Designing a nanobody against holo-[acyl-carrier-protein] synthase

The target is holo-[acyl-carrier-protein] synthase from Bacillales.

Target sequence: MIKGIGLDMIDLERVKQVVEKNPRFIERVLTEKEIKQFEKYEGNRKIEFLAGRFAAKEAYAKANGTGFGKHLSFTDVEILQVEDGRPHVTLPVKSGENVFVSITHTARSAAAQVIIEI

Starting nanobody, numbered sequentially rather than by an antibody scheme: EVQLLESGGGLVQPGGSLRLSCAASGFTVDDYNMSWVRQAPGKGPEWVSGIDPFFGDTYYARSVKGRFTISRDNSKNTLYLQMNSLRAEDTAVYYCARRKYVGRGSFSLDNIDYRGQGTLVTVSS

This is the structural model for those sequences.
Amino acid sequence: MIKGIGLDMIDLERVKQVVEKNPRFIERVLTEKEIKQFEKYEGNRKIEFLAGRFAAKEAYAKANGTGFGKHLSFTDVEILQVEDGRPHVTLPVKSGENVFVSITHTARSAAAQVIIEI
Amino acid sequence: EVQLLESGGGLVQPGGSLRLSCAASGFTVDDYNMSWVRQAPGKGPEWVSGIDPFFGDTYYARSVKGRFTISRDNSKNTLYLQMNSLRAEDTAVYYCARRKYVGRGSFSLDNIDYRGQGTLVTVSS
């Protein structure tokens, strides 16, 4: 059964500008493990990774129905690239839920979809 | 430990201007969905304006759009509401609120985490 679906899209240039103005954006959005993956990229791929993870976490919050606030933060959601190259939601872990994510981008935008199955 | 302290209210004539301030502590205003909410005497609360975390997109109720401007100063950890062309119907207690973030441009009174004590704005001849 599908508990929820979330979709989000963000401009890459907006993410680039935020990072340049306030580098703390990275640690406010990414977990430590995600930062390790982020640091392996260079140039535009860093922005694509960060924008994709931001969009995916917004999509998760929409699918979960809670939003971000005192009970859920961006760093409570973790999405890691695994051996097969696909992103996987590794946090949070909730018994009885399966979480699926897909991330894509164009030259200008990143988009992500999350489906939570019960 | 989260505190929101509003100031800058007062008595002003119609057509006048005021700037409200909200000093925040216990969190960084740039990281949260922040709003101004007002409550006129004998009325229910009304959302006035909001600003999204990180990117800083701003939003306004139809009744204030074009007259009010929300902004923030991250160096002072402070939220502002510049109110111009004030009208009698703007008379209210104005509250600074930290909101649950449910997506960009999504504002509702139901999503308030924390609210300050308010500052009174009276618009009268």

Every structure and outcome here is a prediction, and none rests on a binding measurement.

1. K100L changes a CDR3 lysine that only grazes target Thr66 and Phe68 in the starting design, our first reference. The variant ranks higher and becomes the reference. Leu100 rests against target Lys70, which binder Tyr114 no longer touches, and the backbone hydrogen bond to target Phe68 passes from binder Tyr101 to Val102. Binder Asp31 gains a salt bridge to target Arg24, while binder Arg104 loses one to target Glu58. Leucine probably suits the aliphatic stem of Lys70 better than another positive side chain does.

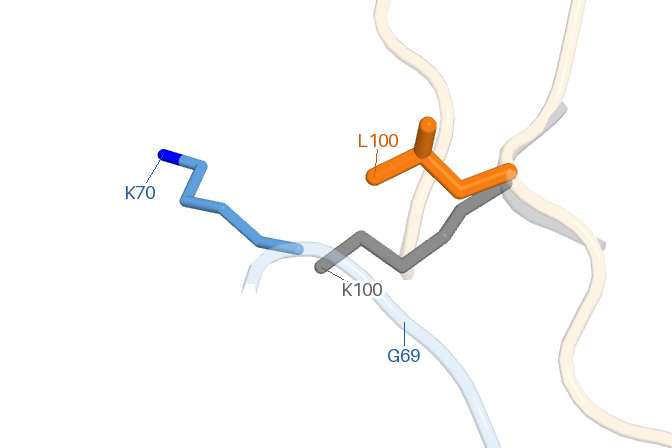
K100L beside target Gly69 and Lys70, with the old binder laid onto the new pose, the old side chain gray, the new one orange and target residues blue. Here and below, any dashes link polar atoms that lie close in one sampled model; the description keeps to bonds found in a majority of the models.

2. F54M+F55E replaces both CDR2 phenylalanines. Binder Phe54 sits among target Phe25, Arg28, Val29, Phe74 and the target's own Phe54, while binder Phe55 lies against target Ile10, Arg14, Val15, Val18, Phe25 and Phe54. The pair is computed to be strongly unfavorable, and no reliable pose emerges. Putting a carboxylate into so hydrophobic a patch is a likely cost, though it cannot be separated from the loss of the neighboring ring.

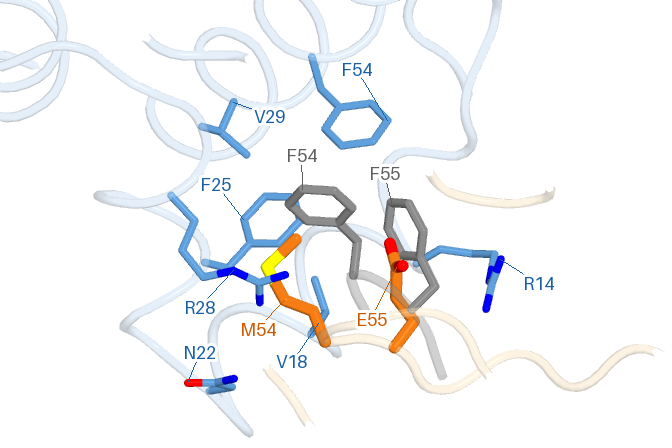
F54M+F55E laid onto the earlier pose, with target Arg14, Val18, Phe25, Arg28 and Phe54.

3. F55W+Y101F enlarges the ring on that patch and removes the hydroxyl from binder Tyr101, which hydrogen-bonds to target Glu58 and leans on Glu58, Phe68 and Phe74. This variant ranks lower. Trp55 keeps the same partners, but Phe101 loses the hydrogen bond and only brushes Phe68. Binder Val102 loses its backbone bond, and binder Phe54 leaves target Phe54 and Phe74. The missing hydroxyl is a plausible cause, although the bulkier tryptophan may also displace its neighbor.

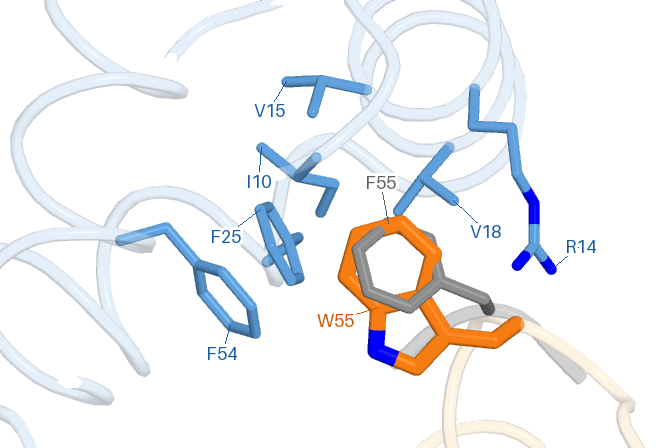
F55W among target Ile10, Arg14, Val15, Val18, Phe25 and Phe54.

4. F54P+R104K alters binder Phe54, in its aromatic pocket, and Arg104, which forms a salt bridge with target Asp8 and a hydrogen bond to the backbone of target Met9. It ranks far lower than the reference. The binder cannot be placed with confidence, so there are no new contacts to read. Proline removes the aromatic ring and may distort CDR2, while lysine keeps the charge without arginine's hydrogen-bonding geometry; either could be responsible.

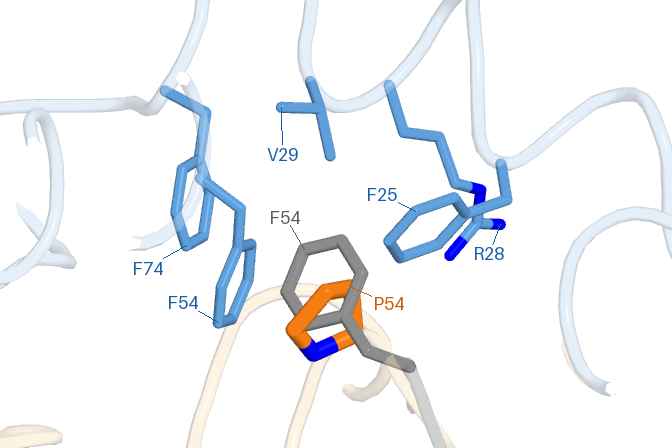
F54P with target Phe25, Arg28, Val29, Phe54 and Phe74.

5. P53G removes the ring of a CDR2 proline whose backbone hydrogen-bonds to target Arg28. The swap is computed to be neutral and is not kept. Gly53 makes the same bond, and binder Arg104 regains its salt bridge to target Glu58. A contact made through the main chain apparently does not need the proline.

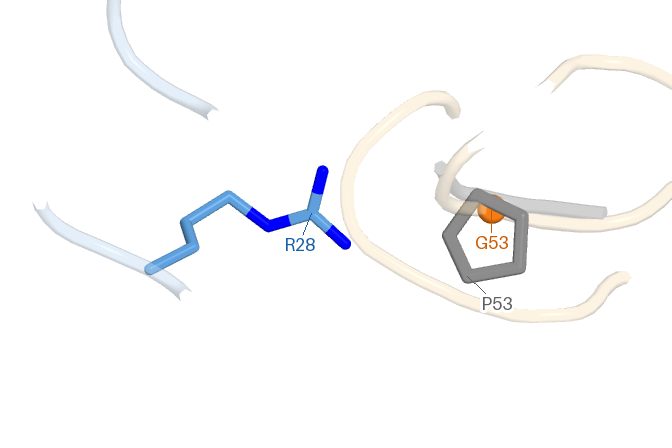
P53G next to target Arg28.

6. P53S puts a small polar side chain on the same position, where proline holds target Arg28 through its backbone. The ranking is essentially unchanged, and proline stays. Ser53 keeps that bond and adds a side-chain hydrogen bond to Arg28, while binder Tyr101 gains a backbone bond to target Gly69. These bonds may do little more than replace ones made with water.

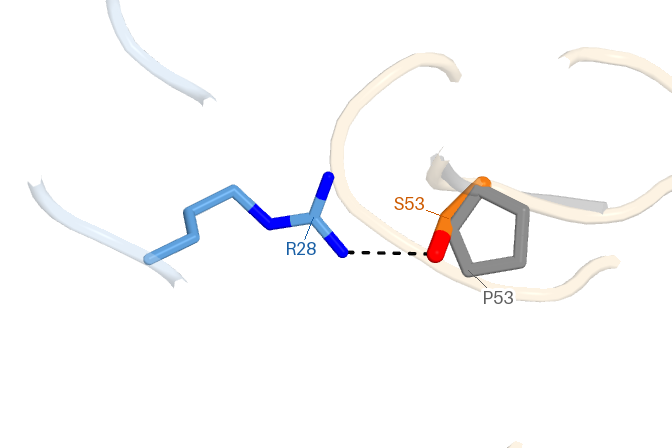
P53S next to target Arg28.

7. F54W+V102F enlarges binder Phe54, in the pocket around target Phe25, and Val102, whose backbone pairs with that of target Phe68. The variant ranks level with the reference, which stands. Trp54 keeps the target's Phe25, Phe54 and Phe74 but gives up Arg28 and Val29. Phe102 lies along target Gly65, Thr66 and Gly67, the Phe68 backbone bond returns to binder Tyr101, and binder Leu100 leaves target Lys70. Gains and losses seem to cancel.

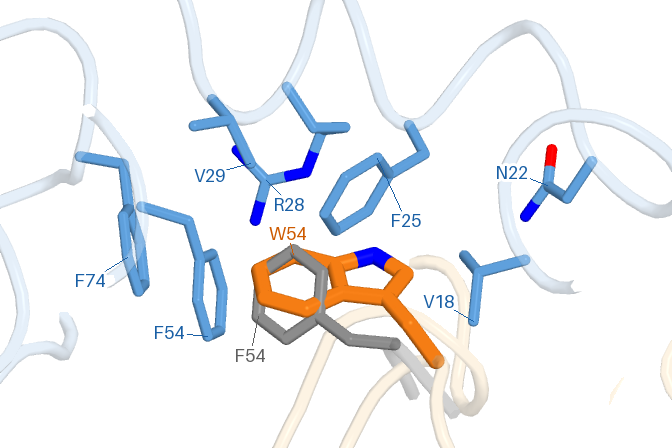
F54W with target Phe25, Arg28, Val29, Phe54 and Phe74.

8. R99E+D110G changes two CDR3 residues, neither in steady contact with the target. The combination is computed to be favorable, and both swaps enter the reference. The new residues make no steady contact either, but binder Asp30 gains a salt bridge to target Arg24 and a backbone hydrogen bond to target Arg28. Local contacts do not explain the gain. A change in loop shape, or a more negative binder facing a basic surface, could contribute.

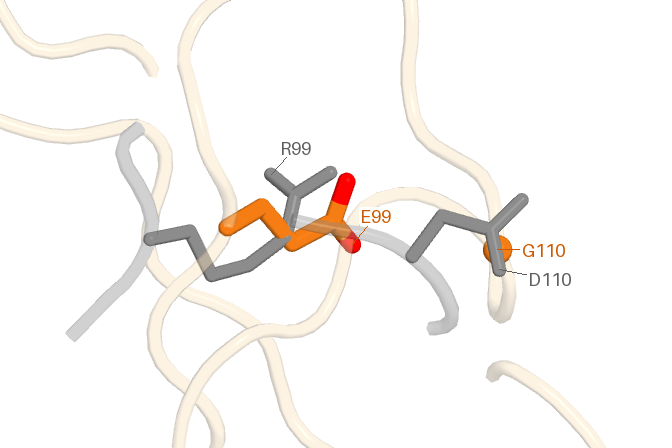
R99E+D110G, with no target residue close enough to be drawn.

9. D30E lengthens the CDR1 acid that now holds target Arg24 by a salt bridge and Arg28 through its backbone. It ranks about the same, so aspartate is retained. Glu30 only skims target Asn22, Arg24 and Arg28. Loosening those contacts has no evident cost, which suggests that they contribute little in this setting.

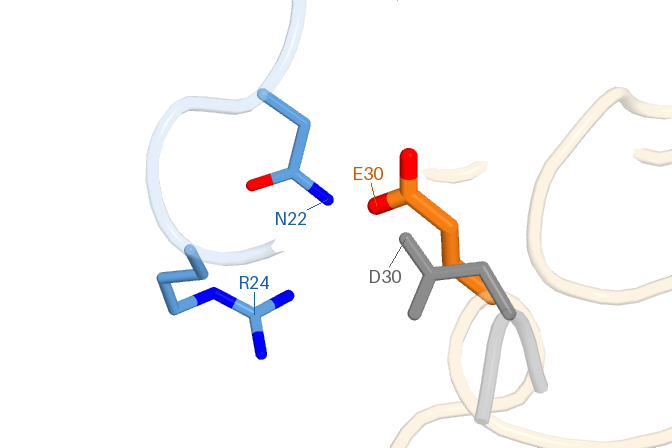
D30E near target Asn22 and Arg24.

10. V102I+G105Y adds bulk at Val102, the backbone partner of target Phe68, and at Gly105, which has no stable target contact. The result is computed to be strongly unfavorable. Ile102 loses the backbone bond and makes only glancing contacts, Tyr105 finds no steady partner, and binder Asp30 and Asp31 both lose target Arg24. Since a larger residue at 102 is tolerated in variant 7, the loop may need glycine at 105, but this pair does not isolate it.

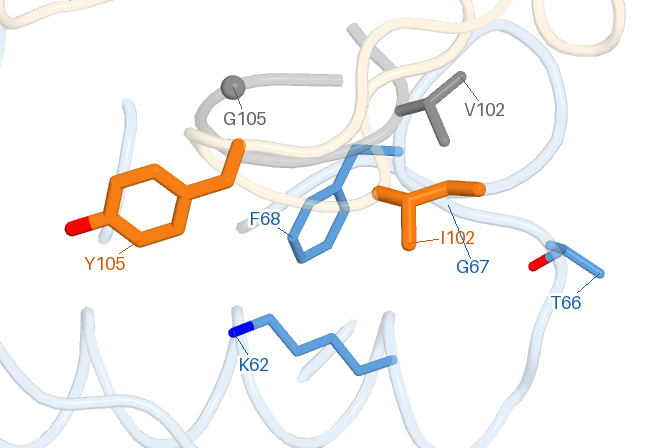
V102I+G105Y with target Lys62, Thr66, Gly67 and Phe68.

11. R104G strips the side chain from the arginine that engages target Asp8 and Met9 and, through its own backbone, target Glu58. This single swap ranks far lower. Gly104 has no steady contact and the pose shifts, breaking the bonds from binder Asp30, Phe55 and Val102 to target Arg24, Arg14 and Phe68, respectively. Losses across all three loops suggest that Arg104 anchors the orientation of the whole binder.

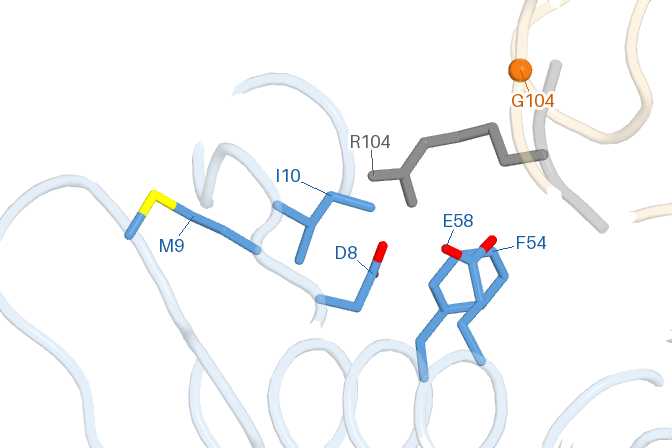
R104G with target Asp8, Met9, Ile10, Phe54 and Glu58.

12. D31P+Y101H replaces Asp31, salt-bridged to target Arg24 and Arg28, and Tyr101, the hydrogen-bond partner of target Glu58. The net effect is computed to be neutral, and neither swap is kept. Pro31 trades the salt bridges for packing against target Phe68, Gly69 and Phe74, while binder Asp30 moves its salt bridge from Arg24 to Arg28. His101 preserves the tyrosine's packing and its Glu58 bond, consistent with a preference for a ring that can donate a hydrogen bond.

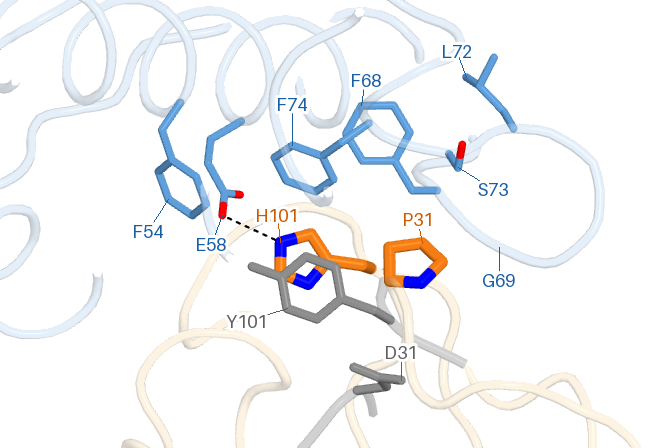
D31P+Y101H with target Phe54, Glu58, Phe68, Gly69 and Phe74.

13. V102T introduces a hydroxyl at the valine whose backbone bonds to target Phe68. The variant ranks alongside the reference and is set aside. Thr102 keeps that bond and also nestles against Phe68. The two side chains have nearly the same shape, and a main-chain interaction is presumably indifferent to the added polarity.

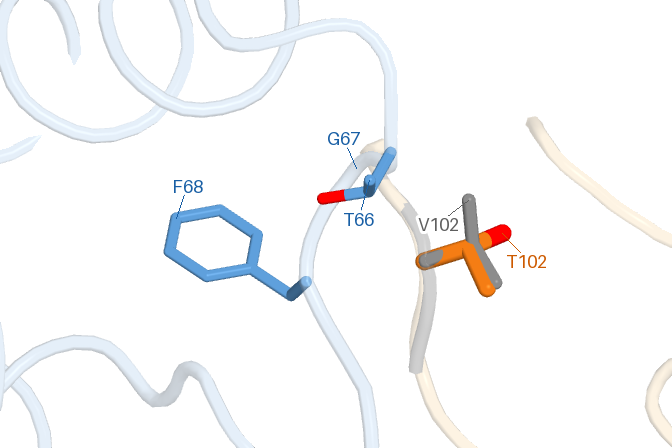
V102T beside target Thr66, Gly67 and Phe68.

14. S108G+N111Y changes two more CDR3 residues that lack a lasting target contact. The pair ranks lower. Neither new residue engages the target, and the only contact gained is binder Val102 against target Phe68. The interface offers no clear explanation, though an effect on the loop's conformation is possible.

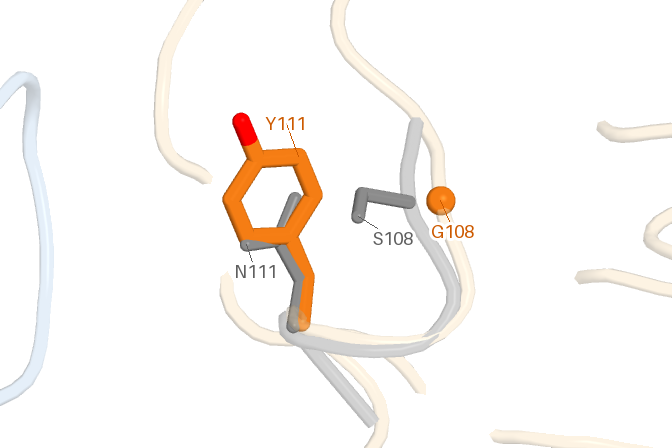
S108G+N111Y, with no target residue near enough to show.

15. D30E+P53G combines two earlier swaps. In the reference, Asp30 holds target Arg24 and Arg28, while Pro53 now only grazes Arg28. Together they rank higher, giving a new reference. Glu30 keeps the Arg24 salt bridge and reaches target Asn22, with both packing and a hydrogen bond. Gly53 bonds to Arg28 through its backbone, and binder Phe54 picks up target Val29. Each swap is neutral alone, so a more flexible CDR2 may let the longer acid settle, although P53G alone was tested on an earlier reference.

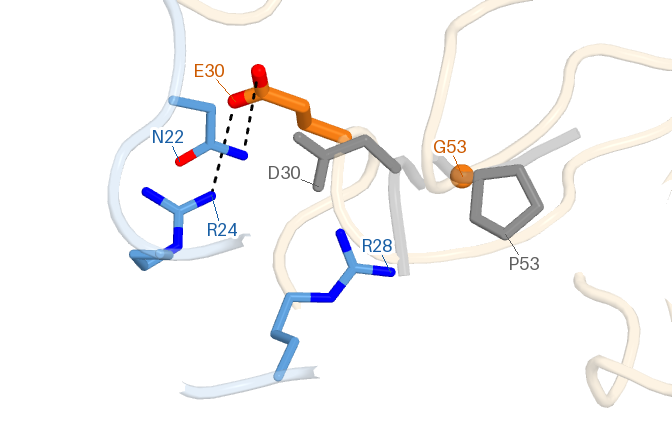
D30E+P53G with target Asn22, Arg24 and Arg28.

16. F54E+D57Y puts an acid in place of binder Phe54, seated among the target's phenylalanines, and a ring in place of Asp57, which pairs with target Arg14. The variant is computed to be strongly unfavorable and yields no trustworthy pose. It probably pays both for a charge in a hydrophobic pocket and for a lost salt bridge, in unknown proportions.

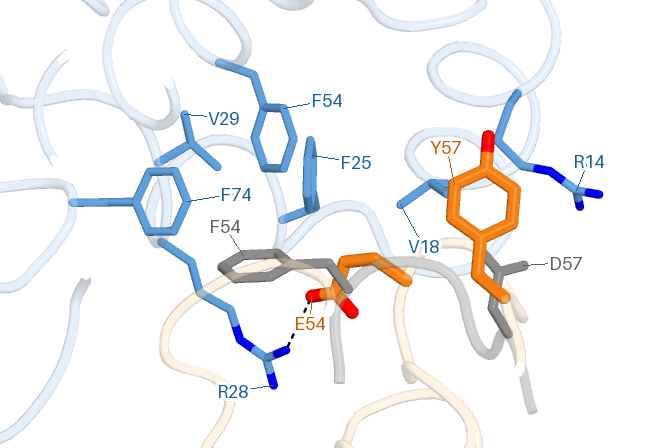
F54E+D57Y with target Arg14, Phe25, Arg28, Phe54 and Phe74.

17. D57I+Y101F removes the acid that meets target Arg14 and the hydroxyl that meets target Glu58. It ranks far lower. Ile57 has no steady partner, and in a shifted pose Phe101 lies against target Arg28 and Phe74. Binder Glu30 and Asp31 lose their salt bridges to target Arg24 and Arg28, respectively. The two deleted polar groups may help hold the binder in register, something that less directional hydrophobic contacts do poorly.

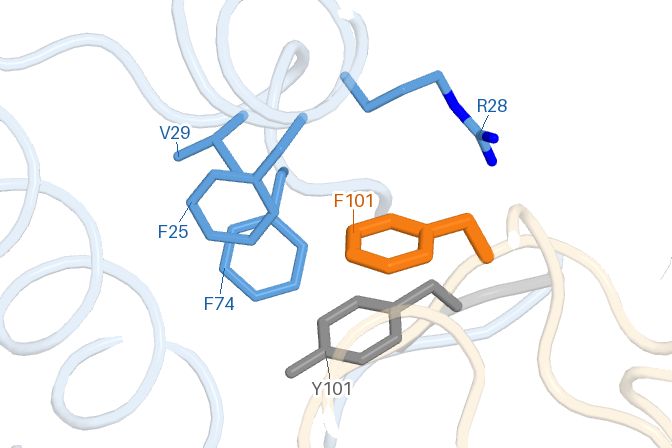
Y101F with target Phe25, Arg28, Val29 and Phe74, the old binder laid onto the new pose.

18. G110E returns an acid to a position where glycine makes no steady target contact. The swap is computed to be unfavorable. Glu110 merely brushes target Lys70, binder Glu30 loses its packing against target Asn22 and its bridge to Arg24, and binder Phe54 gains contacts with target Val18, Asn22 and Arg24. Taken with variant 8, this suggests that glycine suits the loop better than an acid, perhaps through backbone freedom.

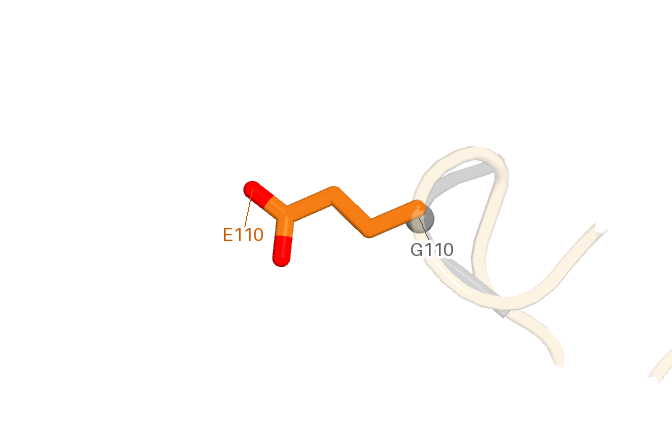
G110E, with the old binder laid onto the new pose and no target residue close enough to be drawn.

The best design is variant 15, which carries D30E+P53G+R99E+K100L+D110G and ranks far higher than the start, with a confidently predicted interface.

Final sequence: EVQLLESGGGLVQPGGSLRLSCAASGFTVEDYNMSWVRQAPGKGPEWVSGIDGFFGDTYYARSVKGRFTISRDNSKNTLYLQMNSLRAEDTAVYYCARELYVGRGSFSLGNIDYRGQGTLVTVSS

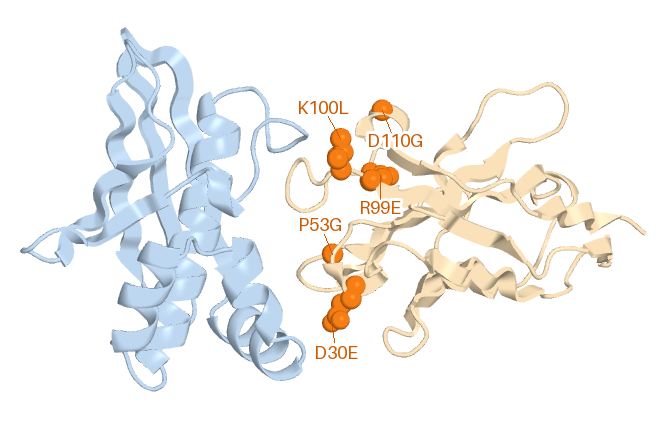
The final complex, with the target pale blue, the binder pale orange and the side chains that differ from the start as orange spheres.

The predictions favor a binder with an aromatic core held in place by polar anchors. Binder Phe54 and Phe55 cover the hydrophobic surface around target Phe25 and Phe54, and tryptophan appears tolerable at binder position 54. Binder position 104 calls for arginine, reaching target Asp8 and the Met9 backbone. Position 101 favors a ring that can hydrogen-bond to target Glu58, tyrosine or perhaps histidine, while position 102 bonds to target Phe68 through its backbone and accepts valine or threonine.

Around that core, the favored design sets acids at binder positions 30, 31 and 57 against target Arg24, Arg28 and Arg14, although the CDR1 salt bridges can be traded for other contacts. Leucine is preferred to lysine at 100 and glycine to an acid at 110, and Glu30 is favored together with Gly53. The predictions argue most directly against removing binder Arg104. On the evidence of paired swaps, they also argue against acids at 54 or 55, proline at 54, phenylalanine at 101, bulk at 105 and loss of the acid at 57.